# Designing a minibinder against VapC

The starting design is a small helical protein set against the bacterial ribonuclease VapC, which it meets mainly through its second, third and fourth helices. All structures and binding effects here come from computation and would need experiments to confirm them.

Target sequence: MSHLLHVSFLLACGWSSHPKHTAARAWLERQAAFATSPLSEVGFVRVSMTPGYRASFSDSQAALADITSRKQARWLPADLHAAQLPVLANHAHVTDAYLVELARAHGLKLATLDDKLCNMNWAAGIAENPL

Starting binder sequence: SNKYGLDFLEEGNKEFAKKMLKVLEKIRKIAKNSKLKLKDAIDLLEDVVDSAGFIGFEDIEYSSKRFLEKHGVKESDIDEIIKELEKAYDKIYQ

The predicted pose of the binder on its target:
Amino acid sequence: MSHLLHVSFLLACGWSSHPKHTAARAWLERQAAFATSPLSEVGFVRVSMTPGYRASFSDSQAALADITSRKQARWLPADLHAAQLPVLANHAHVTDAYLVELARAHGLKLATLDDKLCNMNWAAGIAENPL
Amino acid sequence: SNKYGLDFLEEGNKEFAKKMLKVLEKIRKIAKNSKLKLKDAIDLLEDVVDSAGFIGFEDIEYSSKRFLEKHGVKESDIDEIIKELEKAYDKIYQ
Repeated sequence: MSHLLHVSFLLACGWSSHPKHTAARAWLERQAAFATSPLSEVGFVRVSMTPGYRASFSDSQAALADITSRKQARWLPADLHAAQLPVLANHAHVTDAYLVELARAHGLKLATLDDKLCNMNWAAGIAENPL
Repeated sequence: SNKYGLDFLEEGNKEFAKKMLKVLEKIRKIAKNSKLKLKDAIDLLEDVVDSAGFIGFEDIEYSSKRFLEKHGVKESDIDEIIKELEKAYDKIYQ
């Protein structure tokens, strides 16, 4: 198992309307294992319901279940305390930094399509776009 | 509420709210010759505000472009609106 899936990557896997859908699903199918965690899954459902995707809660749950029910899927508990995060100046970084540090603590990369996240100094060596 | 009835602008910093209203007005000015309604412009900006910190702008850009195309906004205006949405995103994620 080499990757924890970021919210942006889950969205690409979950929705056929996403321009990276085919590539993200093909990558996912090639993995022997991959992880999801409470924050990445909660983020998936929340963002799926925004105006950008306009999914119902139940459709969002079904799309998430399609990913998490796969034999390669692994549950990664959120076993990192927020008090263990490095000092962050921007509240908008906190969830992303948590996922980065959770992945780091478990010897994983964070698979994401978010270029701005990948370019953060606190994400270096962990957050990457695998596509 | 503000003059557009945007709840998210009343819950936050007034300086942030002023910046977001300026973005909204720029979007409306760019698309004034299209059928893009005020509600549609609000939805685009609300998506940025609700999603920054959870997903990258790349996702918002894709969904916003599809939305604008569906509403008949011409390509050059779409590109300008996307630039304004990214400025709003960067203000949040900076």

Binder helix 2 lies along the target's Arg46, Thr50 and Gly52, and the binder's Ile55, in the following loop, rests on a largely nonpolar patch around target Val7 and Val47. Helix 3 faces target Ser17, His18 and Pro19, while helix 4 reaches target Asn90, Asp96 and Lys116. Each mutant changes the binder and is compared with the reference, the best design so far.

## Phe57 to Met, Gln94 to Tyr

Would these changes be a gain or a loss for binding? A predicted loss. Binder Phe57 only grazes target Lys116, and the terminal Gln94 hydrogen-bonds to target Asn90 through its backbone. The mutant cannot be placed reliably, and these modest contacts do not explain why.

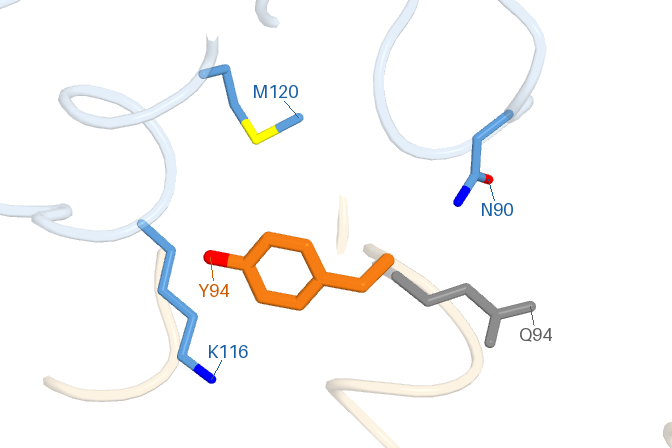
Gln94 to Tyr near target Asn90, Lys116 and Met120, with the old side chain gray, the new one orange and target residues blue. In every panel, a dashed line is a polar contact in that particular model; the text counts only contacts that most of the models share.

## Asp43 to Tyr, Asp47 to Pro

If adopted, would this pair be worth keeping? No, predicted binding declines. In binder helix 2, Asp43 forms a salt bridge with target Arg54, and Asp47 hydrogen-bonds to target Thr50 and Gly52. The mutant's position is uncertain. It lacks both carboxylates, and proline may also disrupt the helix.

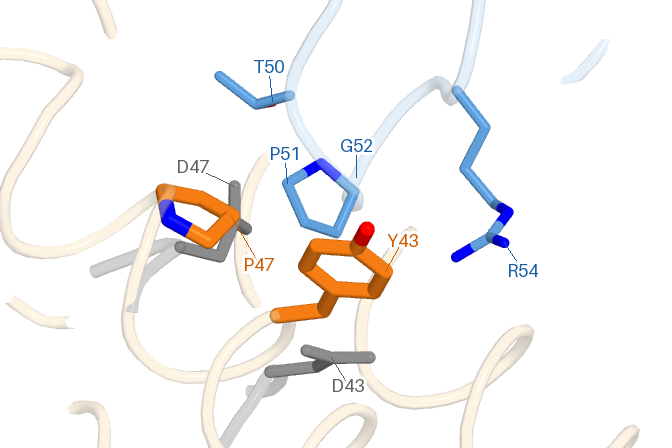
Asp47 to Pro and Asp43 to Tyr beside target Thr50, Pro51, Gly52 and Arg54.

## Asp40 to Glu, Tyr93 to Lys

Could these changes weaken the interaction? Yes, they are expected to. Binder Asp40 has no steady partner, but Tyr93 lies against target Ala92, His93, Lys116 and Met120 and hydrogen-bonds to Asp96. No dependable arrangement emerges for the mutant, and losing that ring is the likelier cause.

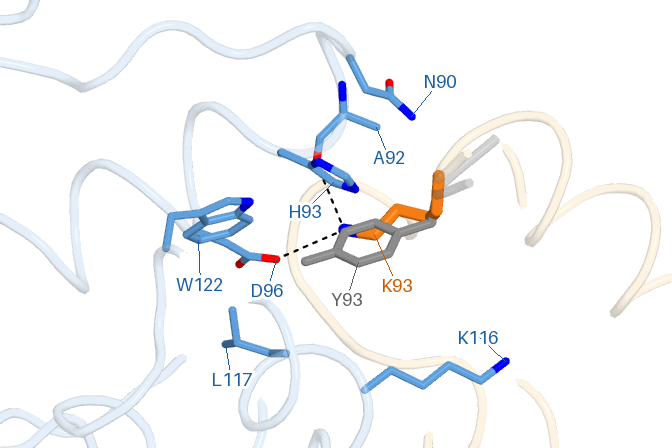
Tyr93 to Lys among target Ala92, His93, Asp96 and Lys116.

## Ser51 to Thr, Phe54 to Glu

Would this pair help or hurt binding? It is predicted to help. Phe54, in binder helix 2, leans on target Arg46; Glu54 instead forms a salt bridge with it and adds a backbone hydrogen bond to target His6. Thr51, like the serine, makes only light contact. Charge pairing plausibly drives the gain, though it is not tested alone. Both changes enter the reference.

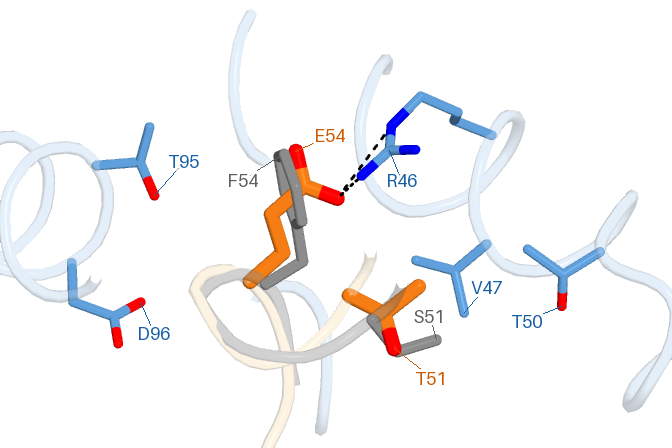
Phe54 to Glu and Ser51 to Thr near target Arg46, Val47 and Thr50.

## Asp47 to Ser, Ser63 to Gly

Are these changes worth adopting? Yes, predicted binding improves greatly. Binder Ser47 gives up the aspartate's hydrogen bond to target Gly52, and Gly63 only skims target Gly52 and Tyr53, where serine sat against them. Meanwhile, the backbone of binder Asp59 gains a hydrogen bond to Tyr53. Smaller residues may let helices 2 and 3 settle better around this target loop. Both are carried forward.

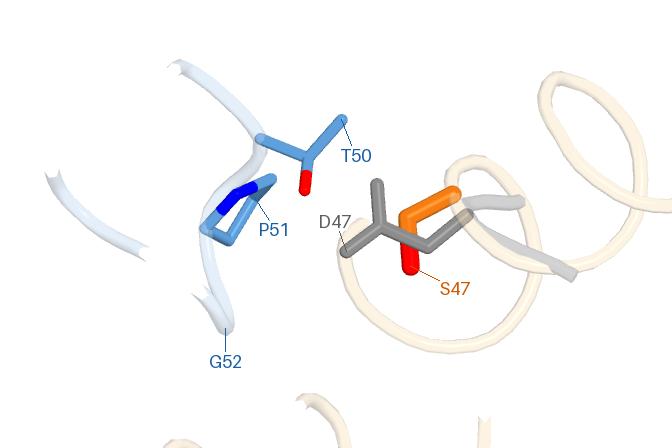
Asp47 to Ser beside target Thr50, Pro51 and Gly52.

## Asp43 to Glu, Leu44 to Phe

Could this pair weaken the interaction? Unlikely; predicted binding stays similar. In binder helix 2, Glu43 reaches target Pro51 more fully than aspartate does, and Phe44 brushes it where leucine had no steady contact. Binder Tyr93 loses some packing elsewhere. With no clear benefit, the reference stands.

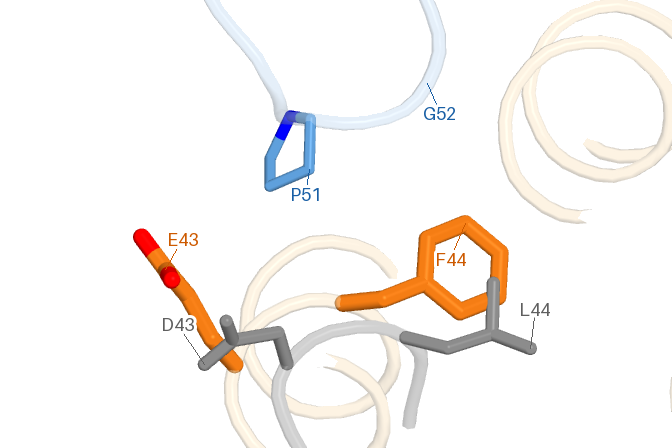
Asp43 to Glu and Leu44 to Phe near target Pro51 and Gly52.

## Glu54 to Gln, Ile92 to Leu

Would these changes be a gain or a loss? A large predicted loss. Binder Gln54 hydrogen-bonds to target Arg46, but the salt bridge and the backbone bond to His6 disappear. Binder Leu92 keeps its backbone bond to target Asn90 and adds contact with Ala92. Since glutamine is nearly glutamate's shape, the missing charge is the natural suspect.

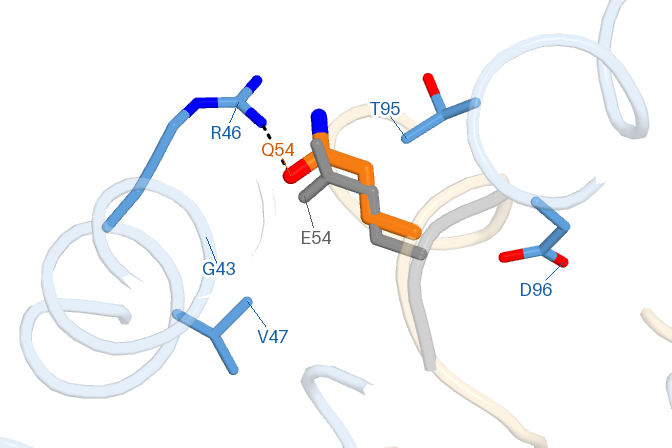
Glu54 to Gln near target Gly43, Arg46 and Val47.

## Gly63 to Ser, Arg66 to Tyr, Tyr93 to Lys

If adopted, would this set be worth keeping? No, computed binding falls sharply. Binder Ser63 again presses on target Gly52 and Tyr53, and Tyr66 loses the arginine's hydrogen bonds to their backbone. Binder Lys93 forms salt bridges with target Asp96 and Asp114 but gives up the ring's broad packing. Any of these changes could contribute, and the new charge pairs do not rescue the mutant.

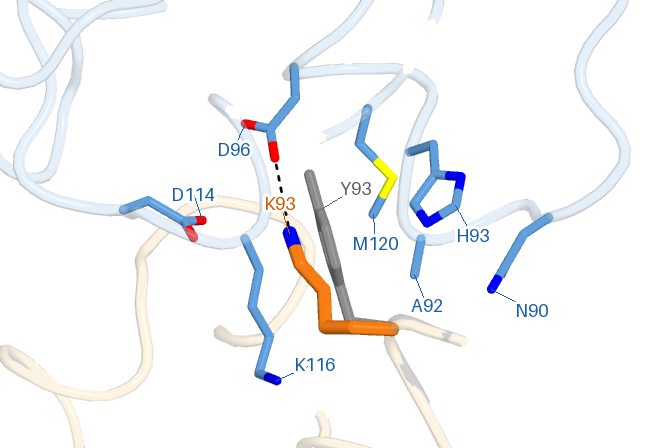
Tyr93 to Lys near target His93, Asp96, Asp114 and Lys116.

## Asp43 to Ser, Phe67 to Ile

Could this pair weaken the interaction? Yes, severely, according to the prediction. Binder position 43 only grazes target Pro51 with either residue. In helix 3, Ile67 keeps the phenylalanine's contact with Pro51 and adds target Gly52. A flat ring may suit proline better, but the contacts do not explain so large a drop.

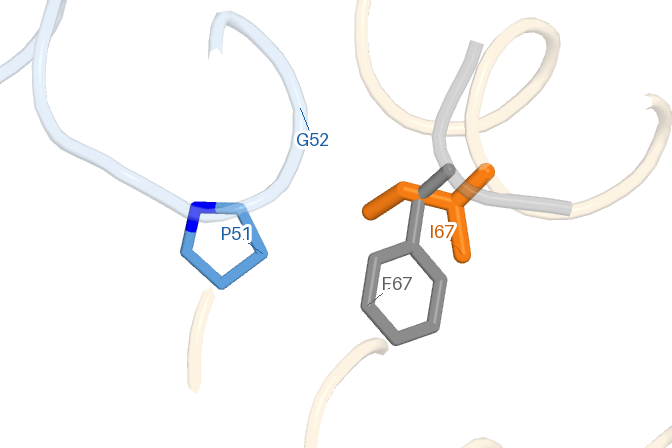
Phe67 to Ile beside target Pro51 and Gly52.

## Tyr62 to Ile, Lys70 to Arg, Asp90 to Gly

Would binding gain or lose from these changes? It is predicted to lose. Binder Ile62 still touches target His18 and Pro19 but lacks the tyrosine's hydrogen bond to Ser17 and contact with Tyr53. Binder Gly90 forfeits a salt bridge with target Lys116. Arg70 adds hydrogen bonds to the backbone of target Pro51 and Gly52, yet remains a positive charge beside target Arg54. The losses seem to outweigh that addition.

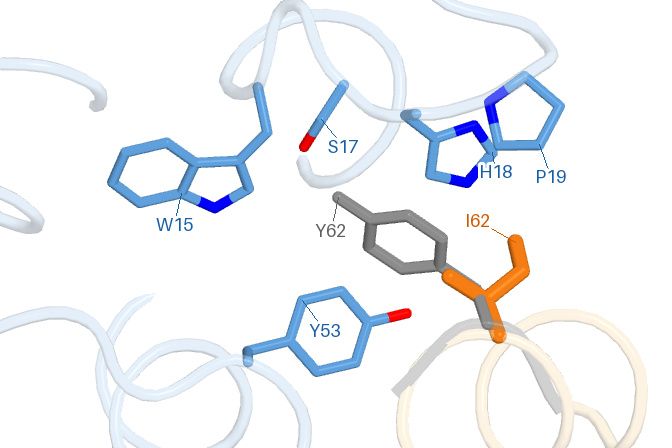
Tyr62 to Ile near target Ser17, His18, Pro19 and Tyr53.

## Asp59 to Ser, Arg66 to Ser, Ile92 to Tyr

Would this set be worth keeping? Yes, modelled binding improves. Binder Ser66 retains a hydrogen bond to target Gly52 and bonds to Arg54, where arginine placed like charges together. Ser59 keeps the backbone bond to target Tyr53 but releases Ser8, Leu11 and His18, and binder Glu58 now bonds to that histidine. Binder Tyr92 adds contact with target Ala92. Relieving repulsion probably helps, though the credit cannot be divided. All three join the reference.

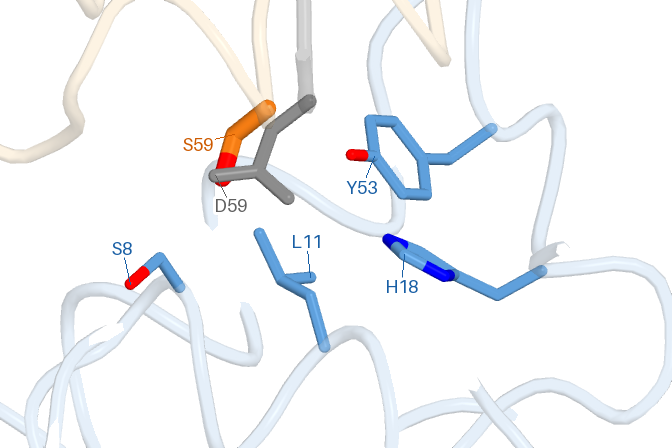
Asp59 to Ser near target Ser8, Leu11, His18 and Tyr53.

## Glu54 to Asp, Gly63 to Val

Could these changes weaken the interaction? Yes, a steep decline is expected. Binder Asp54 preserves the salt bridge with target Arg46, while Val63 pushes against target Gly52 and Tyr53. Binder Glu58, Ser59 and Ser66 each lose a hydrogen bond. This suggests that valine wedges helix 3 away, although the shorter acid may also matter.

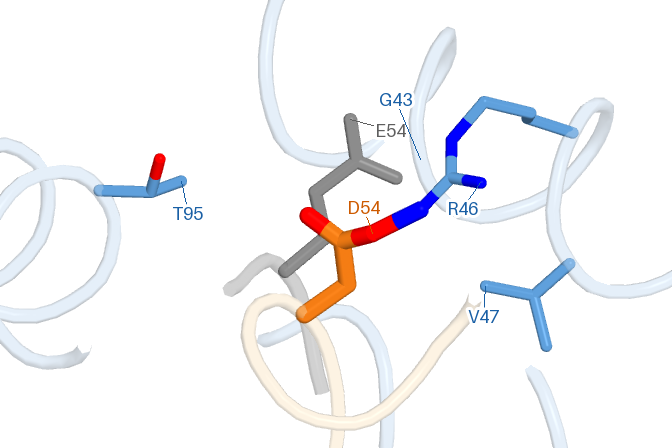
Glu54 to Asp near target Gly43, Arg46 and Val47.

## Ser59 to Asp, Tyr93 to Lys

Would this pair be a gain or a loss? A loss, as modelled. Binder Asp59 recovers its contacts with target Ser8, Leu11 and His18, while binder Glu58 loses its bond to His18. Binder Lys93 pairs with target Asp96 but abandons the tyrosine's packing against Ala92, Leu117, Met120 and their neighbors. A salt bridge again seems a poor substitute for the ring.

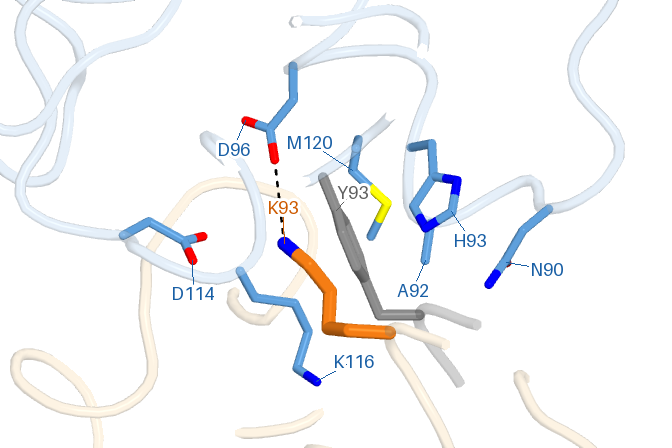
Tyr93 to Lys among target Ala92, His93, Asp96 and Met120.

## Ile55 to Tyr, Ser66 to Thr

If adopted, would these changes serve binding? No, it is predicted to decline greatly. Binder Tyr55 keeps the isoleucine's contacts with target Val7 and Val47 and spreads to Gly43, Arg46 and Thr95. Thr66 loses the serine's hydrogen bonds to target Gly52 and Arg54, and binder Tyr89 and Tyr93 slip off target Lys116. The extra bulk may shift the whole binder, so touching more residues need not mean fitting better.

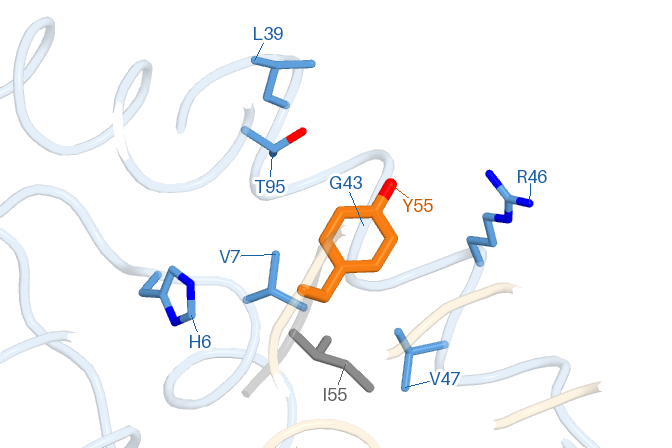
Ile55 to Tyr near target Val7, Gly43, Arg46, Val47 and Thr95.

## Glu54 to Phe, Ile55 to Met, Gly56 to Arg

Could this set weaken the interaction? Yes, it is expected to do so heavily. The changes remove binder Glu54's charge beside target Arg46, reshape the residue resting on Val7 and Val47, and put a long side chain where glycine skims target His6 and Asp114. The mutant's placement is too uncertain to separate these effects.

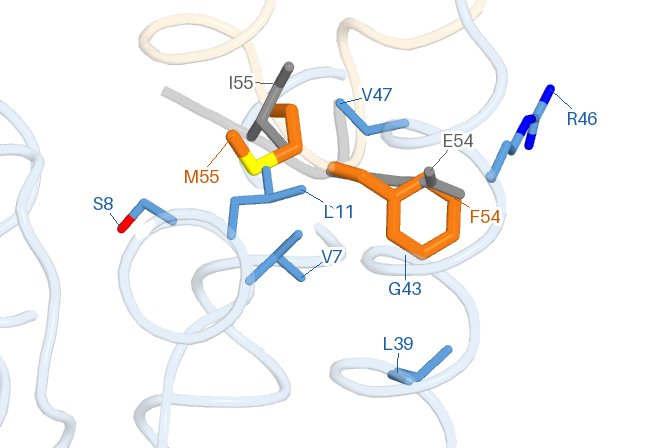
Glu54 to Phe and Ile55 to Met near target Val7, Leu11, Arg46 and Val47.

## Ser47 to Asp, Gly63 to Val, Tyr93 to Lys

Would these changes help or hurt? They hurt badly in the prediction. Binder Asp47 trades contact with target Thr50 and Pro51 for a hydrogen bond to Gly52, and binder Lys93 exchanges ring packing for a salt bridge with target Asp96. Val63 again presses on target Gly52 and Tyr53. The same helix 3 hydrogen bonds vanish as in the earlier Val63 mutant, supporting the idea of crowding.

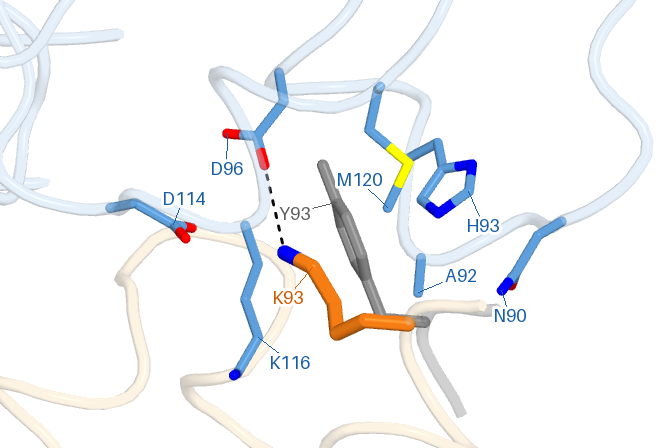
Tyr93 to Lys near target Asn90, His93, Asp96 and Lys116.

## Glu54 to Leu, Tyr93 to His

Is this pair worth adopting? No, computed binding drops steeply. Binder Leu54 touches target Arg46 but cannot pair with its charge. Binder His93 keeps only the backbone bond to the target's own His93, losing the tyrosine's packing and its bond to Asp96. The smaller ring apparently cannot span this site.

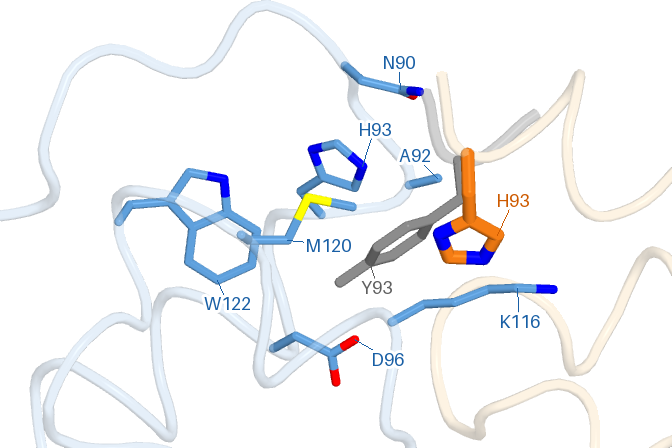
Tyr93 to His among target Ala92, His93, Asp96 and Met120.

## Gly56 to Ser, Asp90 to Glu

Could these changes weaken the interaction? Yes, a large decline is predicted. Binder Gly56 sits in a loop near target His6 and Asp114, and binder Asp90 pairs with target Lys116. No trustworthy placement is found for the mutant. Since glutamate retains the charge, the loop's need for glycine's small size or flexibility is a plausible but unproven cause.

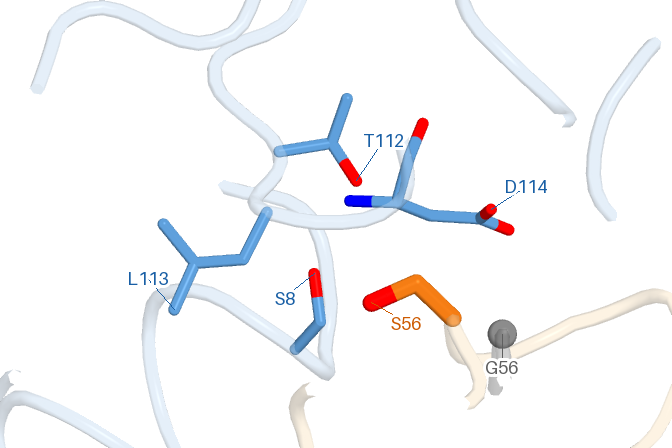
Gly56 to Ser near target Ser8, Leu113 and Asp114, with the mutant laid onto the reference's pose.

## Phe57 to Met, Phe67 to Pro, Asp90 to Asn

Would this set be a gain or a loss? A large computed loss. Binder Phe57 and Asp90 both hold target Lys116, by packing and by charge, and Phe67 covers target Pro51. The mutant's position is unresolved. It lacks both rings and the acid, and proline may distort helix 3.

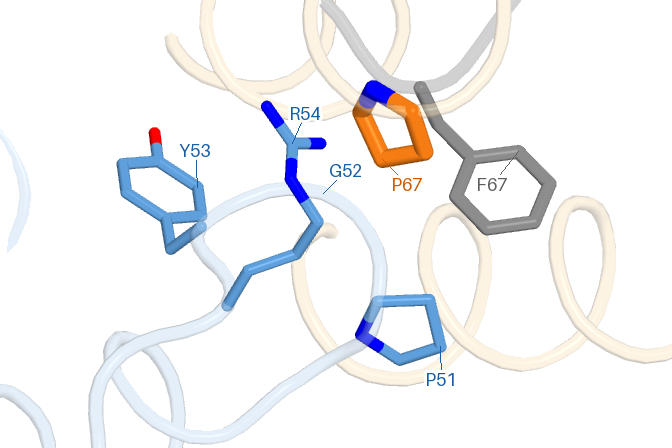
Phe67 to Pro near target Pro51, Gly52 and Tyr53, with the mutant laid onto the reference's pose.

## The resulting design

The best design is the reference formed by Asp59 to Ser, Arg66 to Ser and Ile92 to Tyr, which also carries Ser47, Thr51, Glu54 and Gly63. It is predicted to bind far better than the start, with a confidently modelled interface.

Final binder sequence: SNKYGLDFLEEGNKEFAKKMLKVLEKIRKIAKNSKLKLKDAIDLLESVVDTAGEIGFESIEYGSKSFLEKHGVKESDIDEIIKELEKAYDKYYQ

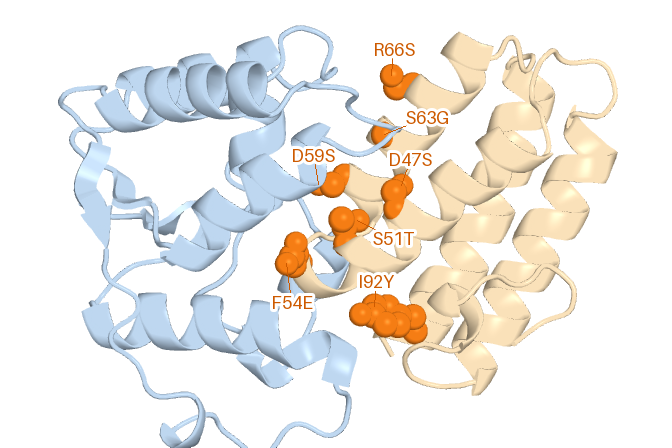
The final complex, with the target pale blue, the binder pale orange and side chains that differ from the start as orange spheres.

## What VapC wants from a binder

Every mutant combines changes, so preferences at single positions are inferences. The predictions favor acids facing the target's positive charges: binder Asp50 and Glu54 at Arg46, and binder Glu86 and Asp90 at Lys116. They favor aromatic rings at binder Tyr93, which spans the site around target Asp96 and Met120, at Tyr62, against target Ser17 through Pro19, and at Phe67, on target Pro51. Binder Phe57 and Tyr89 flank target Lys116, and compact Ile55 suits target Val7 and Val47.

Along the target loop from Thr50 to Arg54, the predictions favor small binder residues: glycine at 63 and serine at 47, 59 and 66. They disfavor bulk at binder positions 55, 56 and 63, an uncharged residue at 54, proline within the contacting helices, and giving up Tyr93's ring, even in exchange for a salt bridge.